Biochemist: What surface does this nanobody cover? Its target is an (S)-ureidoglycine aminohydrolase cupin domain-containing protein from Gammaproteobacteria.

The target sequence is: MNIKQIEDVVSFSRSGVEPAHETVSHEKVLSGEYKSATWLHFSDEQRGFISGEWEAGACRESFASEQDEFCHILDGHVRLTDDQGNSVQYGPGESFVIPAGFSGVWENIGTVKKLFVIA

The starting nanobody is: EVQLVESGGGVVQPGGSLRLSCAASGFDLSGYSSYWYRQAAGIERELIASITRDGDTSYVDSVKGRFTISRDNSENTMYLQMNSLRAEDTGLYYCASGKNSWELVYLGYGLYWGQGTLVTVSS

Folding the sequences together gives this model.
Amino acid sequence: MNIKQIEDVVSFSRSGVEPAHETVSHEKVLSGEYKSATWLHFSDEQRGFISGEWEAGACRESFASEQDEFCHILDGHVRLTDDQGNSVQYGPGESFVIPAGFSGVWENIGTVKKLFVIA
Amino acid sequence: EVQLVESGGGVVQPGGSLRLSCAASGFDLSGYSSYWYRQAAGIERELIASITRDGDTSYVDSVKGRFTISRDNSENTMYLQMNSLRAEDTGLYYCASGKNSWELVYLGYGLYWGQGTLVTVSS
């Protein structure tokens, strides 16, 4: 492992990373297809640490988490529902962690942009 | 060393079947979700099938009902059974497995990858 310097520090706002675009349309998508953009700013595949930004239009998607995910909402509102039907909404400026083992539904109420860290 | 090796690709007539295999070494498939992706010439790679570590499966609409993903933990191997093949199914098929999140799986990021196996559907 090389000693790191300031030039190795990754800034999300200054990096110039171009987003990867996807059209998502599989059976777990409950709302019909949606488009997403992902800025993958940092990835350490050996340690499983990934961080970046994600943006998507209105959508509802059923999912099960296999790792912990930190989310910070930059814009828009998210509803998160567990498989017992309990839900919570998060809006701009809020942070939360979806722990490994969570199963439920992620819903964008309109367009949402978030920061994420997966570990 | 972690390695995924696909096999079973080939040339098949429309309406035919193929079974792809993906053998893992250096880690246990039972601990992770596993996936099949395909890439046709000139098109971005797409996720087509997934199986969670608990065995829950998911497919894109274009293959649903025709393809079946499965995993044999005792052989540390996953499979893709492809039936009723169409010309549009032609492409390189990749297996992948590892840590991921629900939104990153479409990009295949954070996964170990196989080298790909070619499937050609032609009359």

Structural biologist: It covers strands bearing a mix of aromatic, aliphatic and charged side chains, along with neighboring polar loops. All structures and outcomes here are predictions from a modeled interface, not measurements. Numbering runs sequentially along each chain, without an antibody scheme.

Biochemist: What does tryptophan 102 to histidine do in the binder's CDR3?

Structural biologist: That variant is expected to be a weaker binder. Trp102 rests against the target's Trp54, Glu61, Phe63 and Trp106, a largely aromatic patch. The histidine variant cannot be placed reliably, so I can only infer that a smaller, more polar ring covers the patch poorly. The starting design remains the incumbent, our best so far.

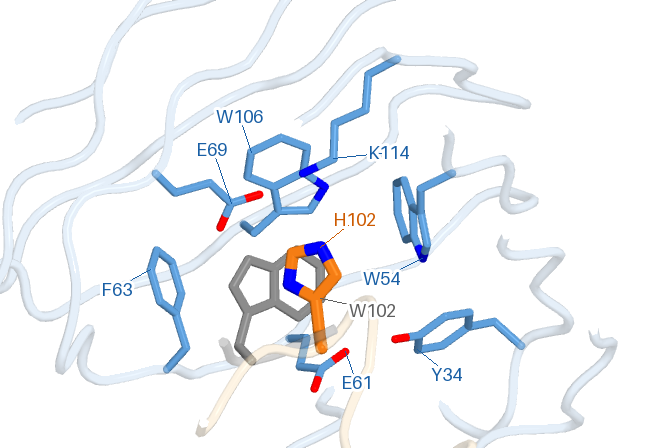
Tryptophan 102 to histidine, with the old side chain gray, the new one orange and target residues, including Trp54, Phe63 and Trp106, blue. Dashes in these pictures mark polar contacts in a single prediction; some don't hold up in repeat predictions, and the text doesn't count them.

Biochemist: And tyrosine 106 to asparagine, in the same loop?

Structural biologist: Predicted binding is about the same, so the incumbent stays. Tyr106 touches the target's Glu22, Val24, His26 and Glu61, hydrogen bonding to the last two. Asparagine keeps only the Glu22 contact but adds a hydrogen bond there, which may offset the loss of the ring.

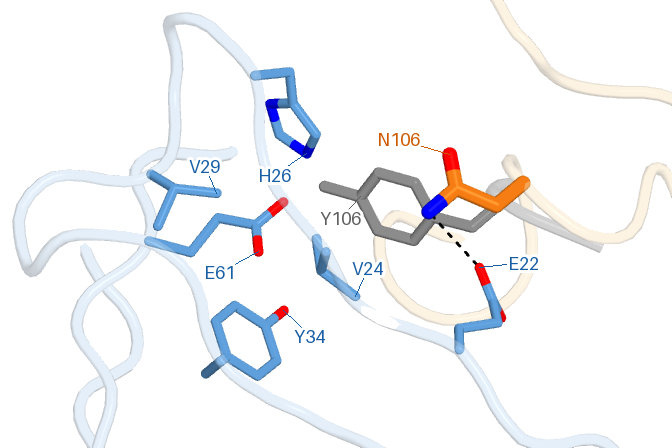
Tyrosine 106 to asparagine, near target residues Glu22, Val24, His26 and Glu61.

Biochemist: How about glycine 110 to phenylalanine?

Structural biologist: It is predicted to destabilize the complex greatly and is dropped. Gly110, in CDR3, only grazes the target's Glu45 and Ile50. There may be no room for a ring, or the loop may need glycine's backbone freedom, but the variant's placement is too uncertain to tell.

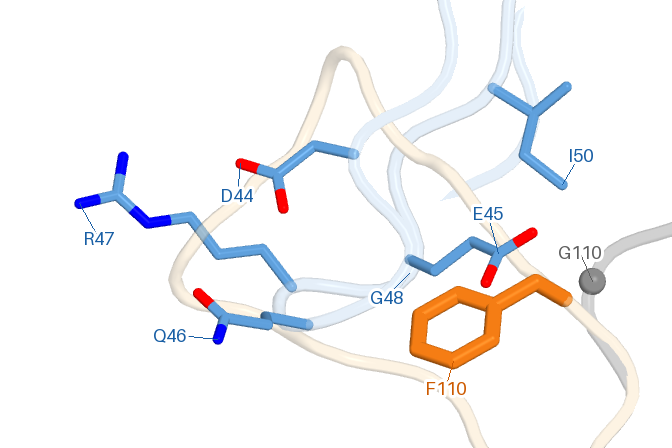
Glycine 110 to phenylalanine, laid onto the earlier design's pose, with target residues including Glu45 and Ile50.

Biochemist: In CDR2, what comes of serine 58 to tryptophan?

Structural biologist: The mutation is computed to be unfavorable, and serine stays. Ser58 lies against Glu27 and Lys28 in a target loop. No dependable arrangement emerges with tryptophan, though an indole could plausibly be too bulky so close to that loop.

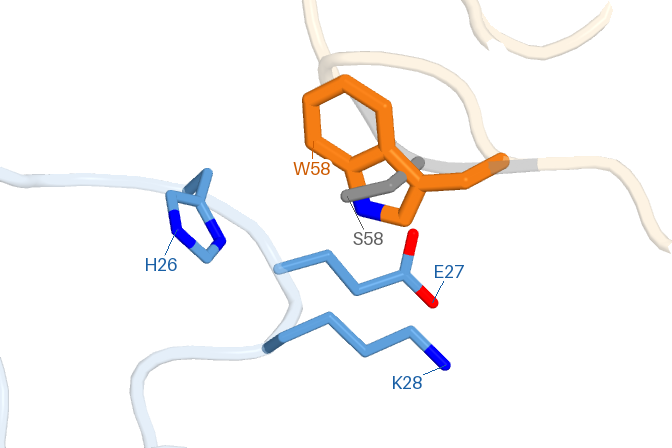
Serine 58 to tryptophan, beside the target's His26, Glu27 and Lys28.

Biochemist: What about tryptophan 102 to asparagine?

Structural biologist: This is expected to bind more weakly than the incumbent, and its geometry is unresolved. A short amide offers little to replace the indole's contact with the target's Trp54, Phe63 and Trp106. Taken with histidine, it suggests that this patch prefers a broad hydrophobic face, so Trp102 is retained.

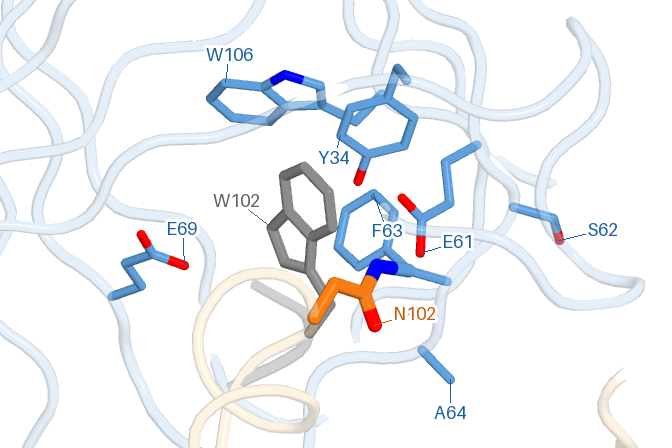
Tryptophan 102 to asparagine, with target residues including Glu61, Phe63 and Trp106.

Biochemist: Next door, what does glutamate 103 to histidine do?

Structural biologist: It is predicted to stabilize the complex greatly, and the variant becomes the incumbent. Glu103 touches the target's Trp54 and forms a salt bridge with Lys114, but sits near the negative Glu69. Histidine hydrogen bonds to both Glu69 and Lys114 while nestling against Trp54, Lys114 and Phe116. The likely benefit is that it removes repulsion and supplies a ring suited to both polar and aromatic neighbors.

Elsewhere, the binder's Trp102 gains a hydrogen bond to target Glu61 and loses contact with Trp54, while the binder's Tyr106 parts from target Glu22.

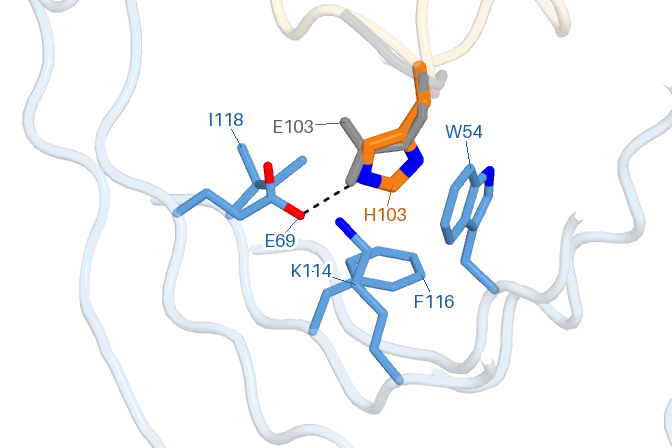
Glutamate 103 to histidine, among the target's Trp54, Glu69, Lys114 and Phe116.

Biochemist: With His103 in place, how does tyrosine 59 to aspartate fare?

Structural biologist: It is computed to be unfavorable and is not kept. Tyr59, in CDR2, uses its backbone to hydrogen bond with the target's Glu27, including that residue's main chain. With aspartate those bonds disappear, and a negative charge sits near Glu27. Repulsion may be pushing the backbones out of register.

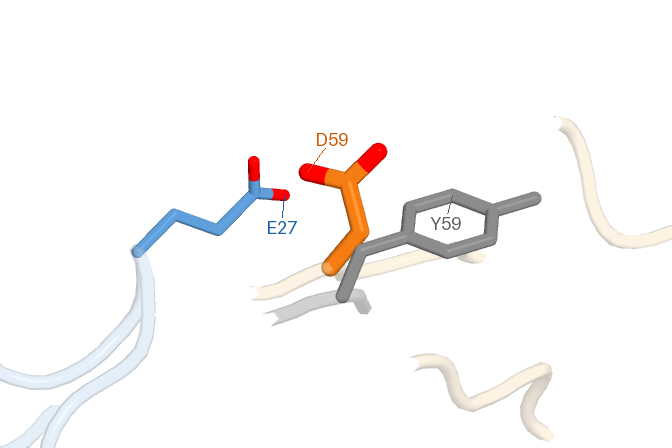
Tyrosine 59 to aspartate, beside the target's Glu27.

Biochemist: And tyrosine 106 to leucine?

Structural biologist: We should expect a much weaker binder, so tyrosine stays. In the incumbent, Tyr106 contacts the target's Val24 and His26 and hydrogen bonds to His26 and Glu61. The leucine variant has no trustworthy placement. Since asparagine is tolerated, a hydrogen-bonding side chain may matter here, although the two mutations are made in different backgrounds.

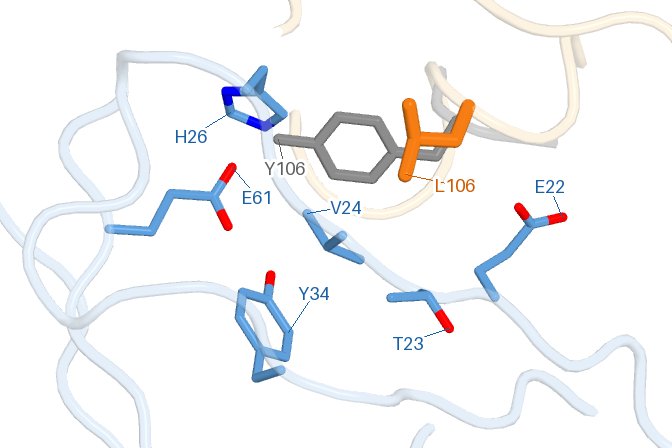
Tyrosine 106 to leucine, with target residues including Val24, His26 and Glu61.

Biochemist: What happens with serine 58 to aspartate?

Structural biologist: The computed effect is neutral, leaving the incumbent unchanged. Here serine touches only the target's Lys28. Aspartate contacts His26, Glu27 and Lys28, hydrogen bonding to His26 and to the backbone of the other two. It also brings its charge near Glu27, which may cancel the benefit.

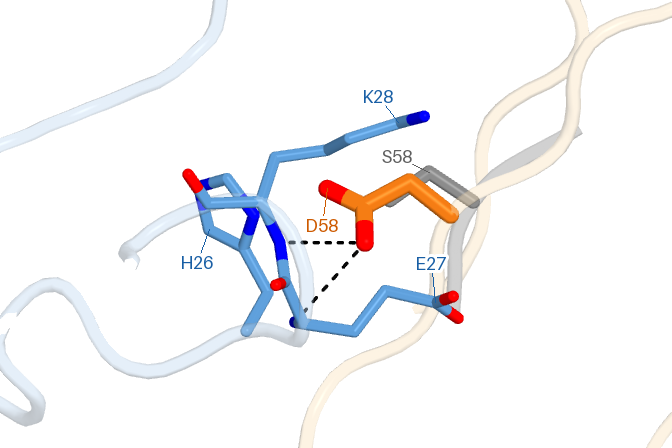
Serine 58 to aspartate, near the target's His26, Glu27 and Lys28.

Biochemist: And lysine 99 to arginine, in CDR3?

Structural biologist: Predicted stability hardly moves, and lysine is retained. Either side chain leans on the target's Gln67. Both are long and positive, and arginine's guanidinium group finds no additional partner.

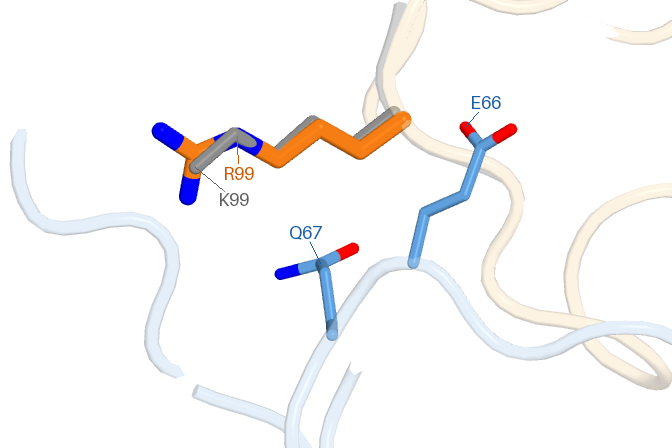
Lysine 99 to arginine, beside the target's Glu66 and Gln67.

Biochemist: What about its neighbor, asparagine 100 to serine?

Structural biologist: That variant is expected to be a stronger binder and takes over as incumbent. The local contacts don't explain it. Asn100 hydrogen bonds to the backbone of target Ala64 and, through its own backbone, to Glu66, whereas serine merely brushes Gln67 and Ile118.

The benefit might come from adjustments elsewhere. The backbones of binder Ser33 and Arg53 gain hydrogen bonds to target Glu66, and binder Trp102 regains contact with target Trp54. Against that, the binder loses Asp56's salt bridge to target Lys28, and the hydrogen bonds from its Trp102 and Tyr106 to target Glu61 and His26, respectively.

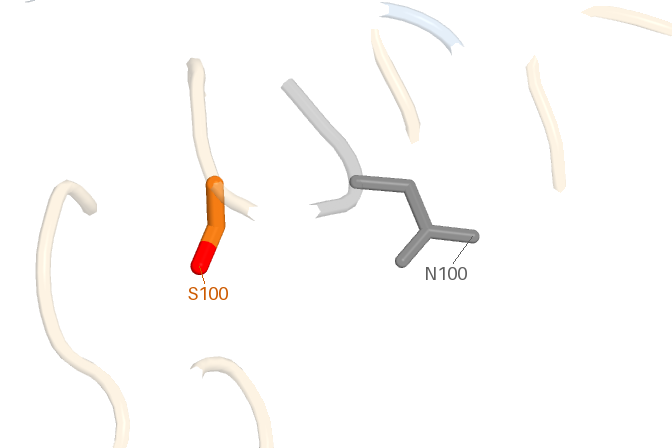
Asparagine 100 to serine, with the old binder laid onto the new pose and no target residue close enough to draw.

Biochemist: On that background, what does serine 58 to arginine give?

Structural biologist: It is predicted to destabilize the complex and is set aside. Arginine keeps serine's contacts with target Glu27 and Lys28, adding a hydrogen bond to His26 and a salt bridge to Glu61. However, binder Tyr59 loses a backbone hydrogen bond to Glu27, and binder Lys64 and Leu104 lose their packing against target Glu27 and Ile118, respectively. Accommodating the long side chain seems to cost more than its new bonds return.

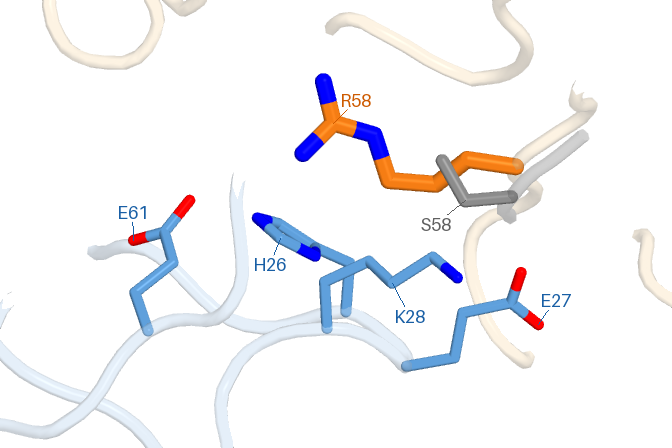
Serine 58 to arginine, with the target's His26, Glu27, Lys28 and Glu61.

Biochemist: And serine 58 to alanine?

Structural biologist: Expected binding is essentially unchanged, and the incumbent holds. Alanine sits against the target's Glu27 and Lys28 just as serine does, suggesting that the hydroxyl contributes little.

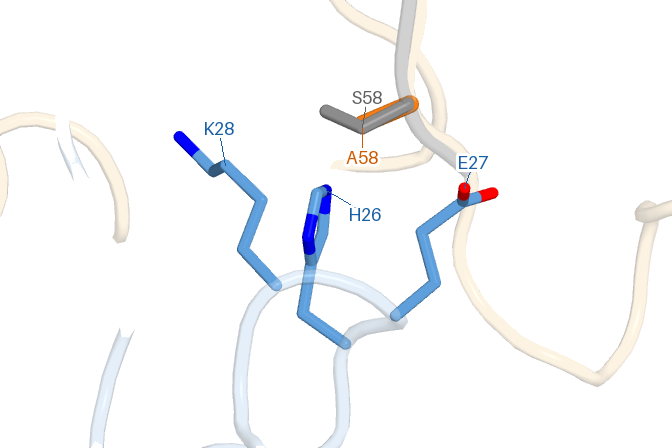
Serine 58 to alanine, next to the target's His26, Glu27 and Lys28.

Biochemist: How does serine 58 to aspartate compare with the present incumbent?

Structural biologist: This time it is computed to be favorable, and it is carried forward. Where serine simply touches target Glu27 and Lys28, aspartate again hydrogen bonds to their backbone and to His26, still near Glu27's charge. Now the binder's framework joins in: the backbones of Leu47 and Val60 bond to target His26, and Asp61 pairs its backbone with that of target Ser25.

Binder Ser33 and Arg53 give up their backbone bonds to target Glu66, and binder Tyr109 leaves target Thr38. The added framework bonds may be what tips the balance. Only Ser100 distinguishes this from the earlier aspartate variant, so a mutation's predicted value can depend on another loop.

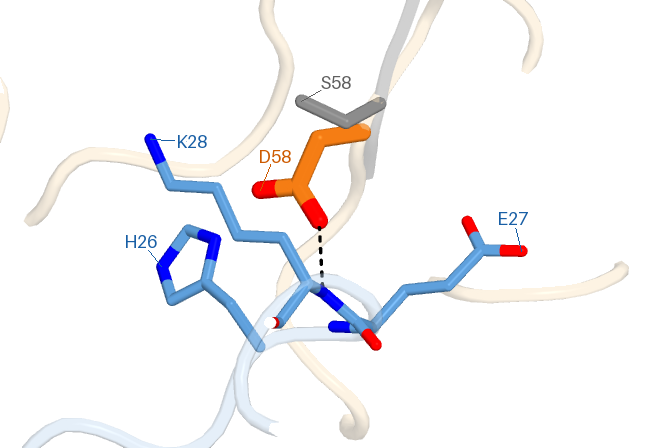
Serine 58 to aspartate, alongside the target's His26, Glu27 and Lys28.

Biochemist: From there, what about aspartate 58 to tyrosine?

Structural biologist: A weaker binder is expected, so aspartate stays. Tyrosine lies along the target's His26, Glu27 and Lys28 but makes none of aspartate's hydrogen bonds. Binder Leu47 and Val60 also lose their backbone bonds to His26. Binder Ser33 recovers its backbone bond to target Glu66, and binder Tyr109 its contact with target Thr38, apparently without making up the difference.

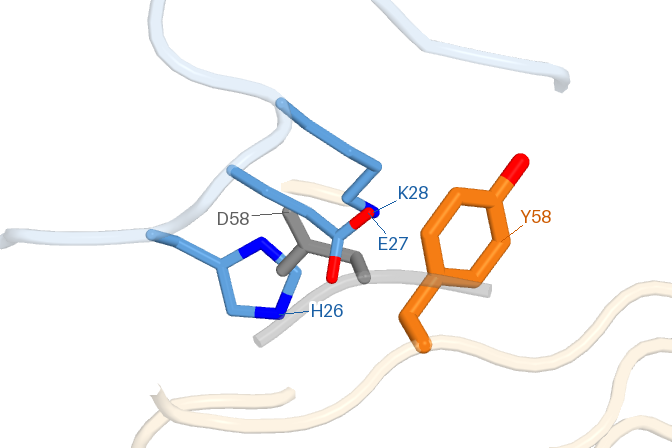
Aspartate 58 to tyrosine, beside the target's His26, Glu27 and Lys28.

Biochemist: What does tyrosine 109 to phenylalanine do in CDR3?

Structural biologist: Removing that hydroxyl is predicted to destabilize the complex, and the incumbent stands. Tyr109 touches the target's Leu40, while phenylalanine reaches Ala20 and Thr38 as well. Binder Arg53 and Ser101 gain hydrogen bonds to target Glu66 and Glu69, respectively, and binder Glu44 is no longer near the like charge of target Glu22. The losses are in packing, of binder Asp61 against target Ser25 and binder Leu107 against target Thr38. These contacts don't readily account for the result.

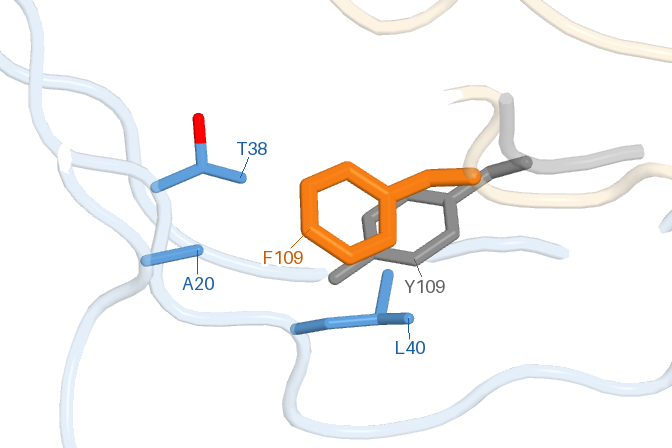
Tyrosine 109 to phenylalanine, near the target's Ala20, Thr38 and Leu40.

Biochemist: Which design comes out best overall?

Structural biologist: The one combining glutamate 103 to histidine, asparagine 100 to serine and serine 58 to aspartate. It is expected to be a much stronger binder than the start, and its interface is modeled with confidence.

Its sequence is: EVQLVESGGGVVQPGGSLRLSCAASGFDLSGYSSYWYRQAAGIERELIASITRDGDTDYVDSVKGRFTISRDNSENTMYLQMNSLRAEDTGLYYCASGKSSWHLVYLGYGLYWGQGTLVTVSS

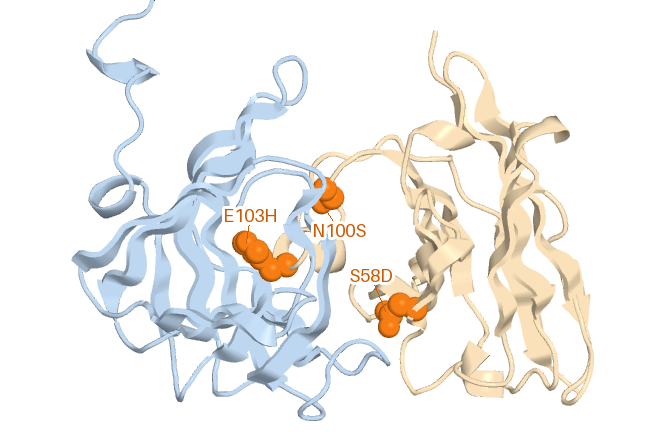
The whole final complex, with the target pale blue, the binder pale orange and the side chains that differ from the start as orange spheres.

Biochemist: So what does this target want from a binder?

Structural biologist: The predictions favor a CDR3 with a large aromatic side chain at 102 for the patch around target Phe63 and Trp106, and histidine at 103 to link target Glu69 and Lys114. They favor serine at 100, glycine at 110, tyrosine over phenylalanine at 109, and a side chain able to hydrogen bond at 106. The binder's Leu104 and Leu107 add packing against the strands, though no variant tests them.

In CDR2, the predictions favor a compact residue at 58, with aspartate best when Ser100 is present, and Tyr59 with its backbone paired to target Glu27. They argue against negative charge at binder positions 59 and 103, bulk at 58 and 110, smaller polar residues at 102, and leucine at 106.